# Fitting a nanobody to ribosomal protein uL24

The nanobody studied here covers a patch of strands and loops on bacterial uL24, a protein of the large ribosomal subunit. On this surface, hydrophobic side chains lie among polar and positively charged ones.

Target sequence: MKVKKGDKVLVIKGRDRGKSGHVASADHQLGKVKVEGVNIHKRHQRRGGQNRQPGGIVEVVAAMPVESVMLICPSCNHPTRVGYHRIGEVKKRVCRVCKAIIEDVKK

Starting nanobody: EVQLVESGGGLVQPGGSLTLSCAASGFTIYDAFMAWYRQAPGKKRELVAYITGDGDTNYMKSVKGRFTISRDNAKNSVYLQMNSLRAEDTAVYYCAAFDTRRLPTYWGQGTLVTVSS

Structure prediction before any mutation:
Amino acid sequence: MKVKKGDKVLVIKGRDRGKSGHVASADHQLGKVKVEGVNIHKRHQRRGGQNRQPGGIVEVVAAMPVESVMLICPSCNHPTRVGYHRIGEVKKRVCRVCKAIIEDVKK
Amino acid sequence: EVQLVESGGGLVQPGGSLTLSCAASGFTIYDAFMAWYRQAPGKKRELVAYITGDGDTNYMKSVKGRFTISRDNAKNSVYLQMNSLRAEDTAVYYCAAFDTRRLPTYWGQGTLVTVSS
């Protein structure tokens, strides 16, 4: 997938356009991502959640389409579309602006 | 027509300070990714700092703690405060904008900063 957990991304579509954050999770099957501090929705939560949390309004990070974000390249720090190069048997992400390999964030 | 106009460059002694300004016209910087780049003679252009539409900032290692990028959406302008200047900061400084609506990168003409005794 073009975007992976831990990547820094810029939002380019929707109400959160211009905001940035780190990818909290990526769902490759659905083509969706959650970005820290972005696409936050308020939900009413009934009393009785774990740890005896009070009922009321809570904030949740909702998933957004991967098309709505662009990676901020960790090497050149420019928003970029992601390219790919095969290196041996492995396909690695490449920044289309500076051509550097975009390494996965350490697990 | 989109224009980015840099100003504030000049000659300064090591340890001194300068403030660079970048005034944008032809688009709003409201949600734009704004950045300063620099290019020293014989070297490739490098990103110095960026600021996103929501104010998130990032800096190259050699300037972190000395330079501060900021934006003023009401004046449609971006600034680079440069403190504790060193000879290696000598370069032409360029303002750049990535407009999230149009997606191209726009560049200013550059302003020269010279740090010399």
């Amino acid at each position: 997938m073009k975007v992976k957990k831990g990547d820094k991304v810029l939002v380019i579509k929707g109400r959160d356009r211009g905001k940035s954050g780190h990818v909290a999770s990526a769902d490759h099957q659905l083509g969706k991502v959650k970005v820290e501090g972005v696409n936050i929705h308020k939900r009413h939560q009934r009393r009785g959640g774990q740890n005896r949390q009070p009922g009321g309004i809570v904030e949740v990070v909702a998933a957004m389409p991967v098309e709505s974000v662009m990676l901020i390249c960790p090497s050149c720090n420019h928003p970029t579309r992601v390219g790919y190069h095969r290196i041996g048997e492995v396909k690695k992400r490449v920044c289309r602006v500076c051509k550097a390999i975009i390494e996965d964030v350490k697990k | 027509e989109v224009q980015l106009v840099e100003s504030g460059g000049g000659l300064v002694q090591p340890g001194g300070s300068l403030t660079l300004s970048c005034a944008a016209s032809g688009f709003t910087i409201y949600d734009a990714f704004m950045a300063w780049y620099r290019q020293a003679p014989g070297k490739k252009r490098e990103l110095v700092a960026y600021i996103t539409g929501d104010g998130d900032t990032n800096y190259m290692k050699s300037v972190k703690g000395r330079f501060t990028i900021s934006r003023d959406n009401a004046k449609n302008s971006v600034y680079l405060q440069m403190n504790s200047l060193r000879a290696e900061d000598t370069a032409v400084y360029y303002c750049a904008a990535f407009d999230t609506r149009r997606l191209p990168t726009y560049w200013g003409q550059g302003t020269l900063v010279t740090v010399s005794s």

All structures and binding effects described here are computed, and none has been measured. Residues are numbered sequentially along each chain, without an antibody numbering scheme. Every mutation is in the nanobody, and each mutant is compared with the parent sequence, the best design up to that point.

## 1. Phe33Tyr, Gly53Ala and Asp54Gly

Q: Phe33 in CDR1 rests on target Leu10 and Pro79. In CDR2, Gly53 shares a backbone hydrogen bond with target Gly18, and Asp54 touches target Lys19. How does this mutant fare?

A: Predicted binding is greatly reduced. No reliable pose emerges, so contacts cannot show which mutation is responsible.

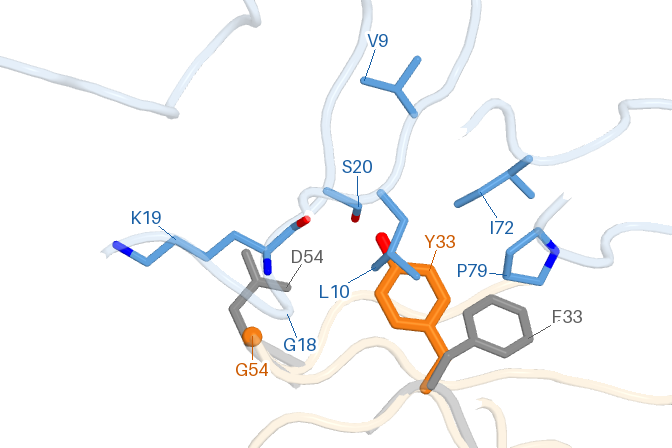
Phe33Tyr and Asp54Gly overlaid on the parent pose, with old side chains gray, new ones orange, and target residues, including Leu10, Lys19 and Pro79, blue. Only one of the repeated predictions is pictured each time, with dashes for its possible hydrogen bonds; only those that persist from model to model count as bonds in the text.

## 2. Asp31Asn, Phe33Tyr and Asp56Asn

Q: Asp31 in CDR1 touches target Arg17, while Asp56 in CDR2 forms a salt bridge with target Lys8 and hydrogen-bonds to target Ser20. What if both become amides, alongside Phe33Tyr?

A: The mutant ranks far lower and cannot be placed with confidence. Removing negative charges beside basic target residues may hurt, as may the added tyrosine hydroxyl.

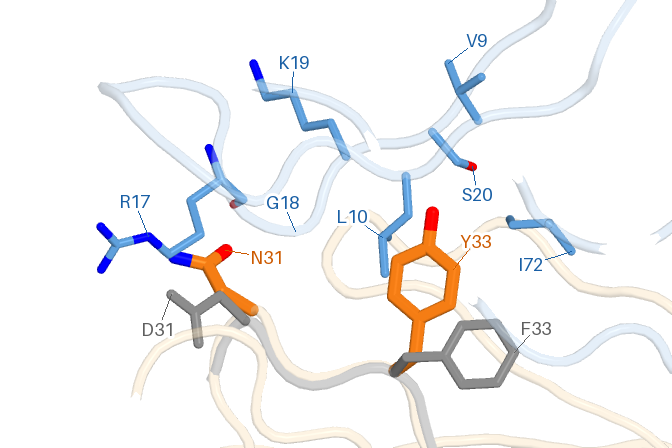
Phe33Tyr and Asp31Asn overlaid on the parent pose, near target Leu10 and Arg17.

## 3. Phe98Glu and Arg101Ser

Q: In CDR3, Phe98 lies against target Leu10, Met70 and Pro79, and Arg101 meets the like-charged target Arg17. What do glutamate and serine do here?

A: A much weaker binder is expected, with no dependable pose. Placing a charge on a hydrophobic patch probably costs more than any relief of arginine repulsion returns.

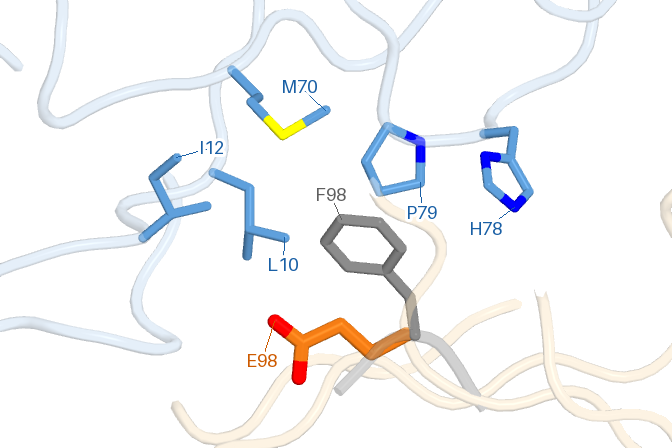
Phe98Glu overlaid on the parent pose, among target Leu10, Met70 and Pro79.

## 4. Phe33Tyr and Thr100Val

Q: Thr100 in CDR3 contacts target Ile12 and Arg17. What happens when it becomes valine, and Phe33, on target Leu10 and Pro79, becomes tyrosine?

A: Predicted binding falls sharply, and the pose is uncertain. Every mutant with Tyr33 has fared badly, which casts suspicion on its hydroxyl, though it never appears alone.

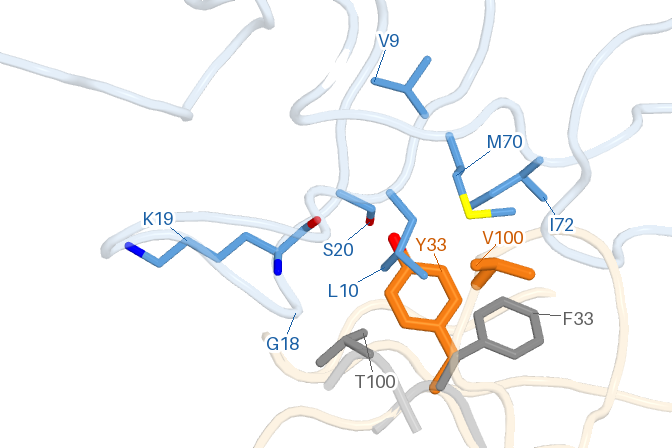
Thr100Val and Phe33Tyr overlaid on the parent pose, near target Leu10, Met70 and Ile72.

## 5. Ala32Ser and Phe33Leu

Q: Ala32 in CDR1 has no lasting target contact, while Phe33 covers target Leu10 and Pro79. How do serine and leucine compare?

A: This pair ranks far lower, without a trustworthy pose. Serine might disturb the loop, or leucine might cover the patch less well in this sequence.

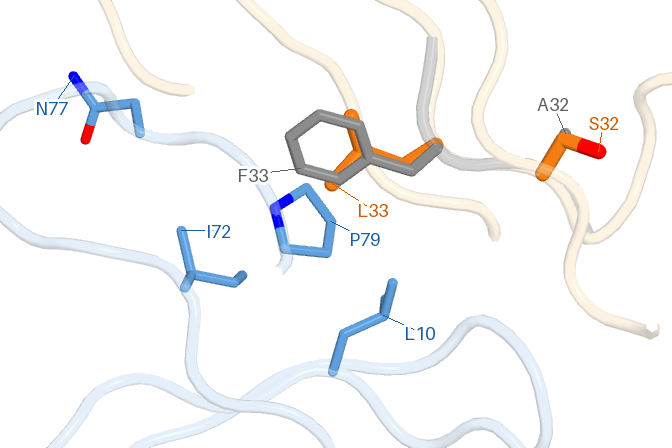
Phe33Leu and Ala32Ser overlaid on the parent pose, beside target Leu10 and Pro79.

## 6. Gly53Ala and Asp54Asn

Q: Gly53 bonds to the backbone of target Gly18, and Asp54 leans on target Lys19. What follows from adding a methyl group and neutralizing the acid?

A: Predicted binding is improved, and both mutations enter the parent sequence. Ala53 keeps the backbone bond and nestles against target Gly18 and Lys19. Asn54 hydrogen-bonds to the backbone of target Ser20, and binder Thr52 also bonds to that serine, although binder Leu103 leaves target Ile12. A closer fit of CDR2 along this strand likely explains the gain.

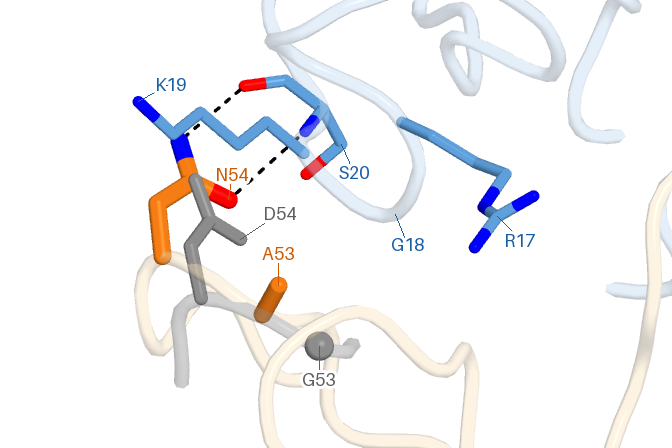
Asp54Asn and Gly53Ala beside target Gly18, Lys19 and Ser20.

## 7. Phe33Leu, Asn54Asp and Pro104Glu

Q: Phe33 sits on target Leu10 and Pro79, Asn54 engages target Lys19 and Ser20, and Pro104 in CDR3 has no steady partner. What does changing all three do?

A: The mutant ranks higher and becomes the parent sequence. Leu33 covers the same residues as phenylalanine, while binder Asp54 and Thr52 lose their hydrogen bonds to target Ser20. Binder Thr100 gains a backbone hydrogen bond to target Arg17, and binder Leu103 returns to target Ile12. Replacing proline may let CDR3 settle better, but no single mutation can be credited.

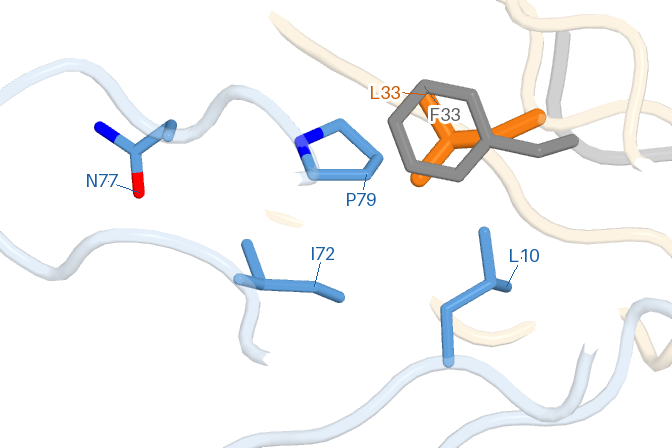
Phe33Leu among target Leu10, Ile72, Asn77 and Pro79.

## 8. Tyr50Phe and Asp54Glu

Q: Tyr50 in CDR2 rests against target Ile72 and Asn77, and Asp54 against target Lys19. What if the first loses its hydroxyl and the second grows longer?

A: Predicted binding is heavily reduced. With no reliable pose, contacts do not explain why such conservative mutations cost so much.

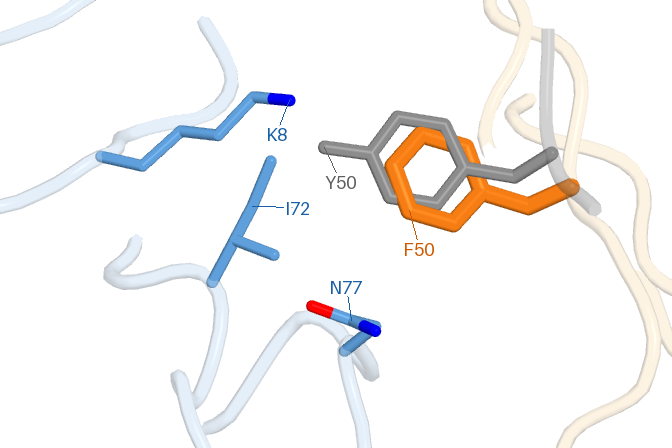
Tyr50Phe near target Lys8, Ile72 and Asn77.

## 9. Asp31Trp, Asp56Gln and Thr105Glu

Q: Asp31 now forms a salt bridge with target Arg17, as Asp56 does with target Lys8. Thr105 in CDR3 hydrogen-bonds to target His78. How does replacing them turn out?

A: The mutant is expected to be a far weaker binder, and its placement is unresolved. Losing the charge pairs is a plausible cause.

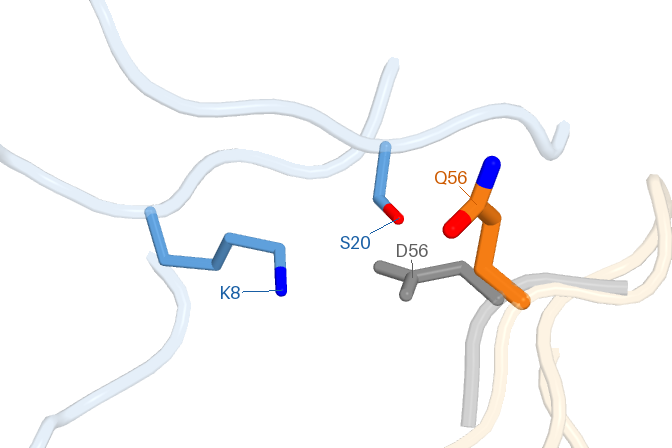
Asp56Gln overlaid on the parent pose, beside target Lys8 and Ser20.

## 10. Tyr50Ile and Asp54Tyr

Q: Tyr50 spans target Ile72 and Asn77, and Asp54 touches target Lys19. What comes of removing one ring and adding another?

A: The mutant ranks far lower. Ile50 reaches only target Asn77, while Tyr54 lies on target Gly18 and Lys19. Binder Ala53 loses its backbone bond to target Gly18, and binder Phe98 and Thr100 part from target His78 and Leu10, respectively. The bulky tyrosine may displace CDR2, compounding the loss at target Ile72.

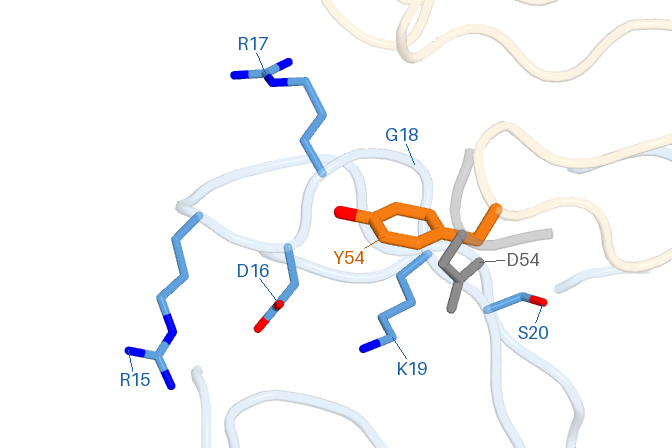
Asp54Tyr near target Arg17, Gly18, Lys19 and Ser20.

## 11. Thr52His and Thr105Tyr

Q: Thr52 in CDR2 touches target Ser20, and Thr105 hydrogen-bonds to target His78. How do aromatic side chains fare in their place?

A: Predicted binding drops steeply, leaving no credible pose. Histidine may crowd the target strand, but its effect cannot be separated from the tyrosine's.

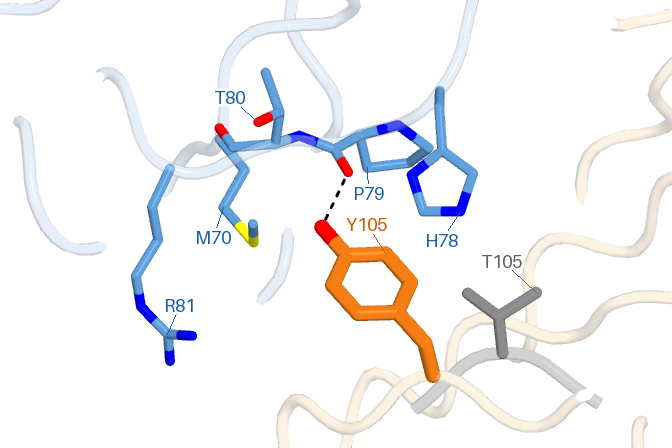
Thr105Tyr near target His78, Pro79 and Arg81.

## 12. Asp31Ser and Asp56Ile

Q: Asp31 pairs with target Arg17, and Asp56 with target Lys8 and Ser20. What happens with serine and isoleucine instead?

A: A much weaker binder is expected, and no pose is dependable. This again suggests that at least one of these acids matters.

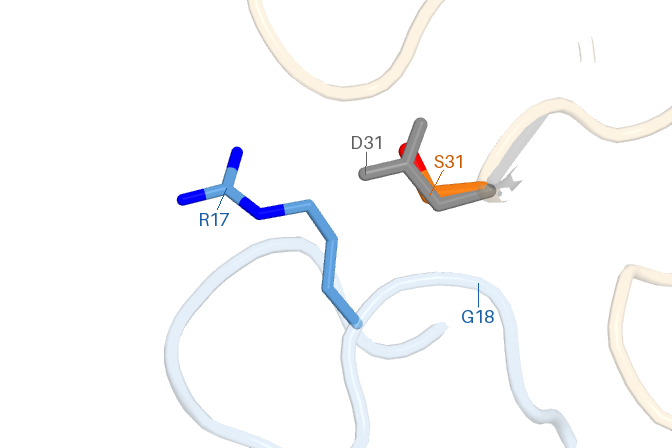
Asp31Ser beside target Arg17 and Gly18.

## 13. Asp31Glu and Tyr50Leu

Q: Asp31 makes a salt bridge to target Arg17, and Tyr50 contacts target Ile72 and Asn77. How do a longer acid and a leucine perform?

A: They rank far below the parent sequence. Glu31 touches target Arg17 without the salt bridge, and Leu50 keeps target Asn77 but misses Ile72. Either loss could contribute, and preserving a charge evidently need not preserve its pairing.

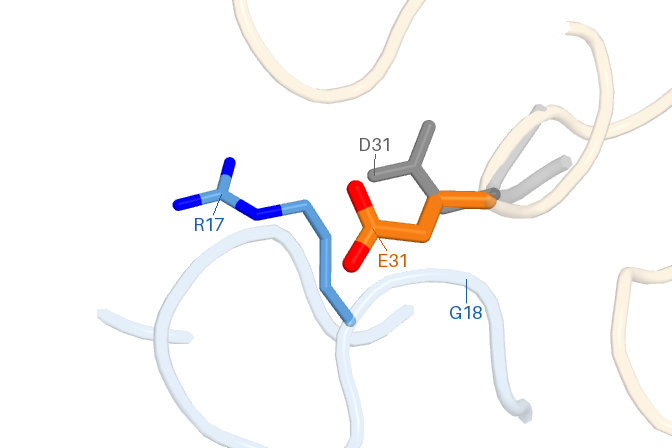
Asp31Glu beside target Arg17 and Gly18.

## 14. Ala53Gly and Glu104Pro

Q: Ala53 touches and hydrogen-bonds to target Gly18, whereas Glu104 has no lasting target contact. What if both revert to their starting residues?

A: Predicted binding is greatly reduced, and the pose becomes uncertain. This mutant is the starting nanobody with only Phe33Leu, so Leu33 appears to need support from Ala53, Glu104 or both.

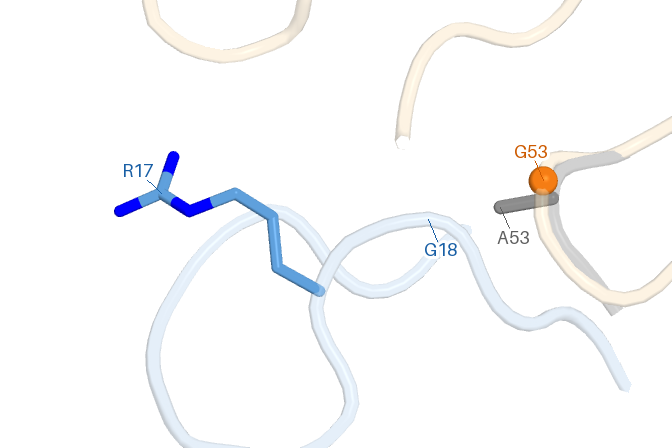
Ala53Gly overlaid on the parent pose, near target Arg17 and Gly18.

## 15. Asp31Trp and Ala53Thr

Q: Asp31 pairs with target Arg17, and Ala53 lies against target Gly18. What is the effect of enlarging both?

A: The mutant ranks far lower, with no convincing placement. Tryptophan cannot form the salt bridge, and branched threonine may be too large so near the target backbone.

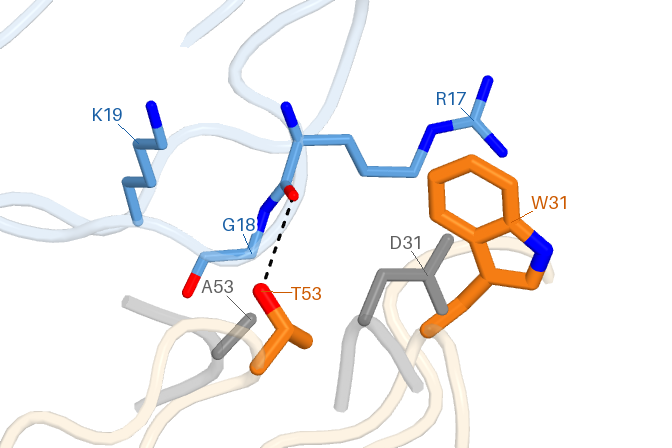
Ala53Thr and Asp31Trp near target Arg17, Gly18 and Lys19.

## 16. Thr52Tyr and Phe98Met

Q: Thr52 meets target Ser20, while Phe98 covers target Leu10, Met70, His78 and Pro79. How do tyrosine and methionine compare?

A: Predicted binding is much weaker, and no reliable pose results. Tyrosine may not fit beside the strand, and flexible methionine may be a poor substitute for a flat ring.

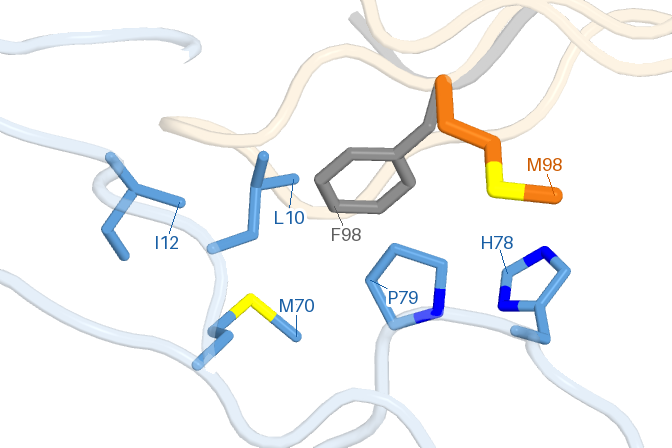
Phe98Met overlaid on the parent pose, among target Leu10, Met70, His78 and Pro79.

## 17. Asp54Asn and Thr105Trp

Q: Asp54 touches target Lys19, and Thr105 hydrogen-bonds to target His78. What do an amide and a large ring do here?

A: This mutant is expected to be a stronger binder and becomes the parent sequence. Trp105 lies against target His78, binder Asn54 and Thr52 regain hydrogen bonds to target Ser20, and binder Ala53 again touches target Lys19. These gains apparently outweigh losing the salt bridge from binder Asp31 to target Arg17 and the contact of binder Phe98 with target His78.

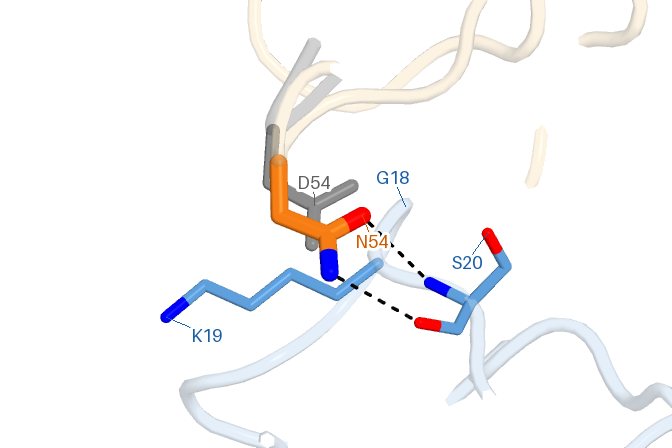
Asp54Asn beside target Gly18, Lys19 and Ser20.

## 18. Ala53Ser and Asp56Tyr

Q: Ala53 fits against target Gly18 and Lys19, and Asp56 bonds to target Lys8 and Ser20. What follows from serine and tyrosine?

A: Predicted binding is reduced. Ser53 adds hydrogen bonds to the backbone of target Gly18 and Lys19, and Tyr56 spreads over target Lys8, Ser20, Gly21 and His22. The new contacts probably fail to repay the aspartate's lost salt bridge and hydrogen bond.

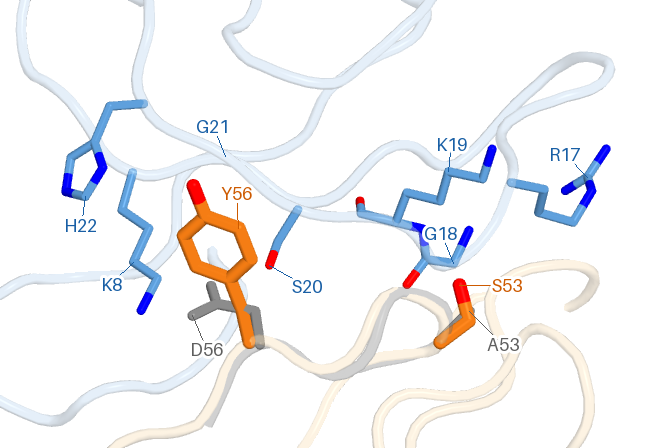
Ala53Ser and Asp56Tyr near target Lys8, Gly18, Lys19, Ser20 and His22.

## 19. Ala53Gly and Asn54Asp

Q: Ala53 contacts target Gly18 and Lys19, and Asn54 engages target Lys19 and Ser20. What if the starting pair returns?

A: The mutant ranks lower. Both positions keep their hydrogen bonds to the target backbone, but Gly53 lacks alanine's close fit against target Gly18 and Lys19. The missing methyl is a likely cause, though the added charge may also matter.

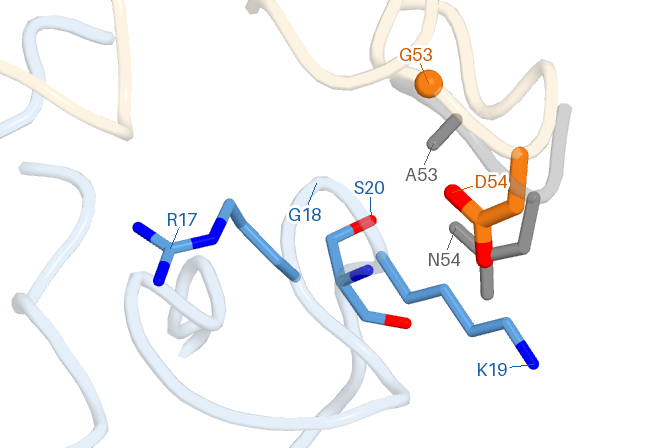
Asn54Asp and Ala53Gly beside target Gly18, Lys19 and Ser20.

## The resulting design and what the target favors

Mutant 17 is the best overall, carrying Phe33Leu, Gly53Ala, Asp54Asn, Pro104Glu and Thr105Trp. It ranks far above the starting nanobody, and its interface is predicted with confidence.

Final sequence: EVQLVESGGGLVQPGGSLTLSCAASGFTIYDALMAWYRQAPGKKRELVAYITANGDTNYMKSVKGRFTISRDNAKNSVYLQMNSLRAEDTAVYYCAAFDTRRLEWYWGQGTLVTVSS

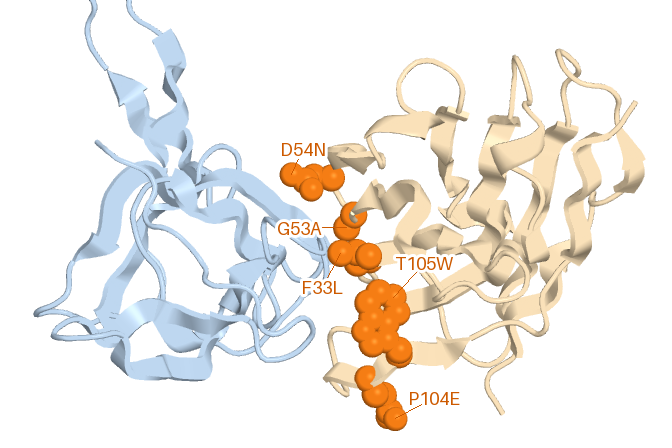
The whole final complex, with the target pale blue, the binder pale orange and side chains that differ from the start as orange spheres.

Because the mutations come in groups, preferences at single positions are inferences. The predictions favor hydrophobic cover for target Leu10, Met70 and Pro79, supplied by binder Phe98 and Leu33, the latter accompanied by Ala53 and Glu104. They also favor binder Tyr50 against target Ile72 and Asn77, and binder Trp105 against target His78.

Along the target strand from Gly18 to Ser20, the favored binder residues are compact: Thr52 and Asn54 for hydrogen bonds, and Ala53 for a snug fit that preserves the backbone bond. Short acids suit the basic residues, with binder Asp56 at target Lys8 and binder Asp31 near target Arg17.

The predictions argue against combinations that place a charge at binder position 98, tyrosine at 33 or bulky residues at 52 to 54, and against those that replace Tyr50, Asp31 or Asp56.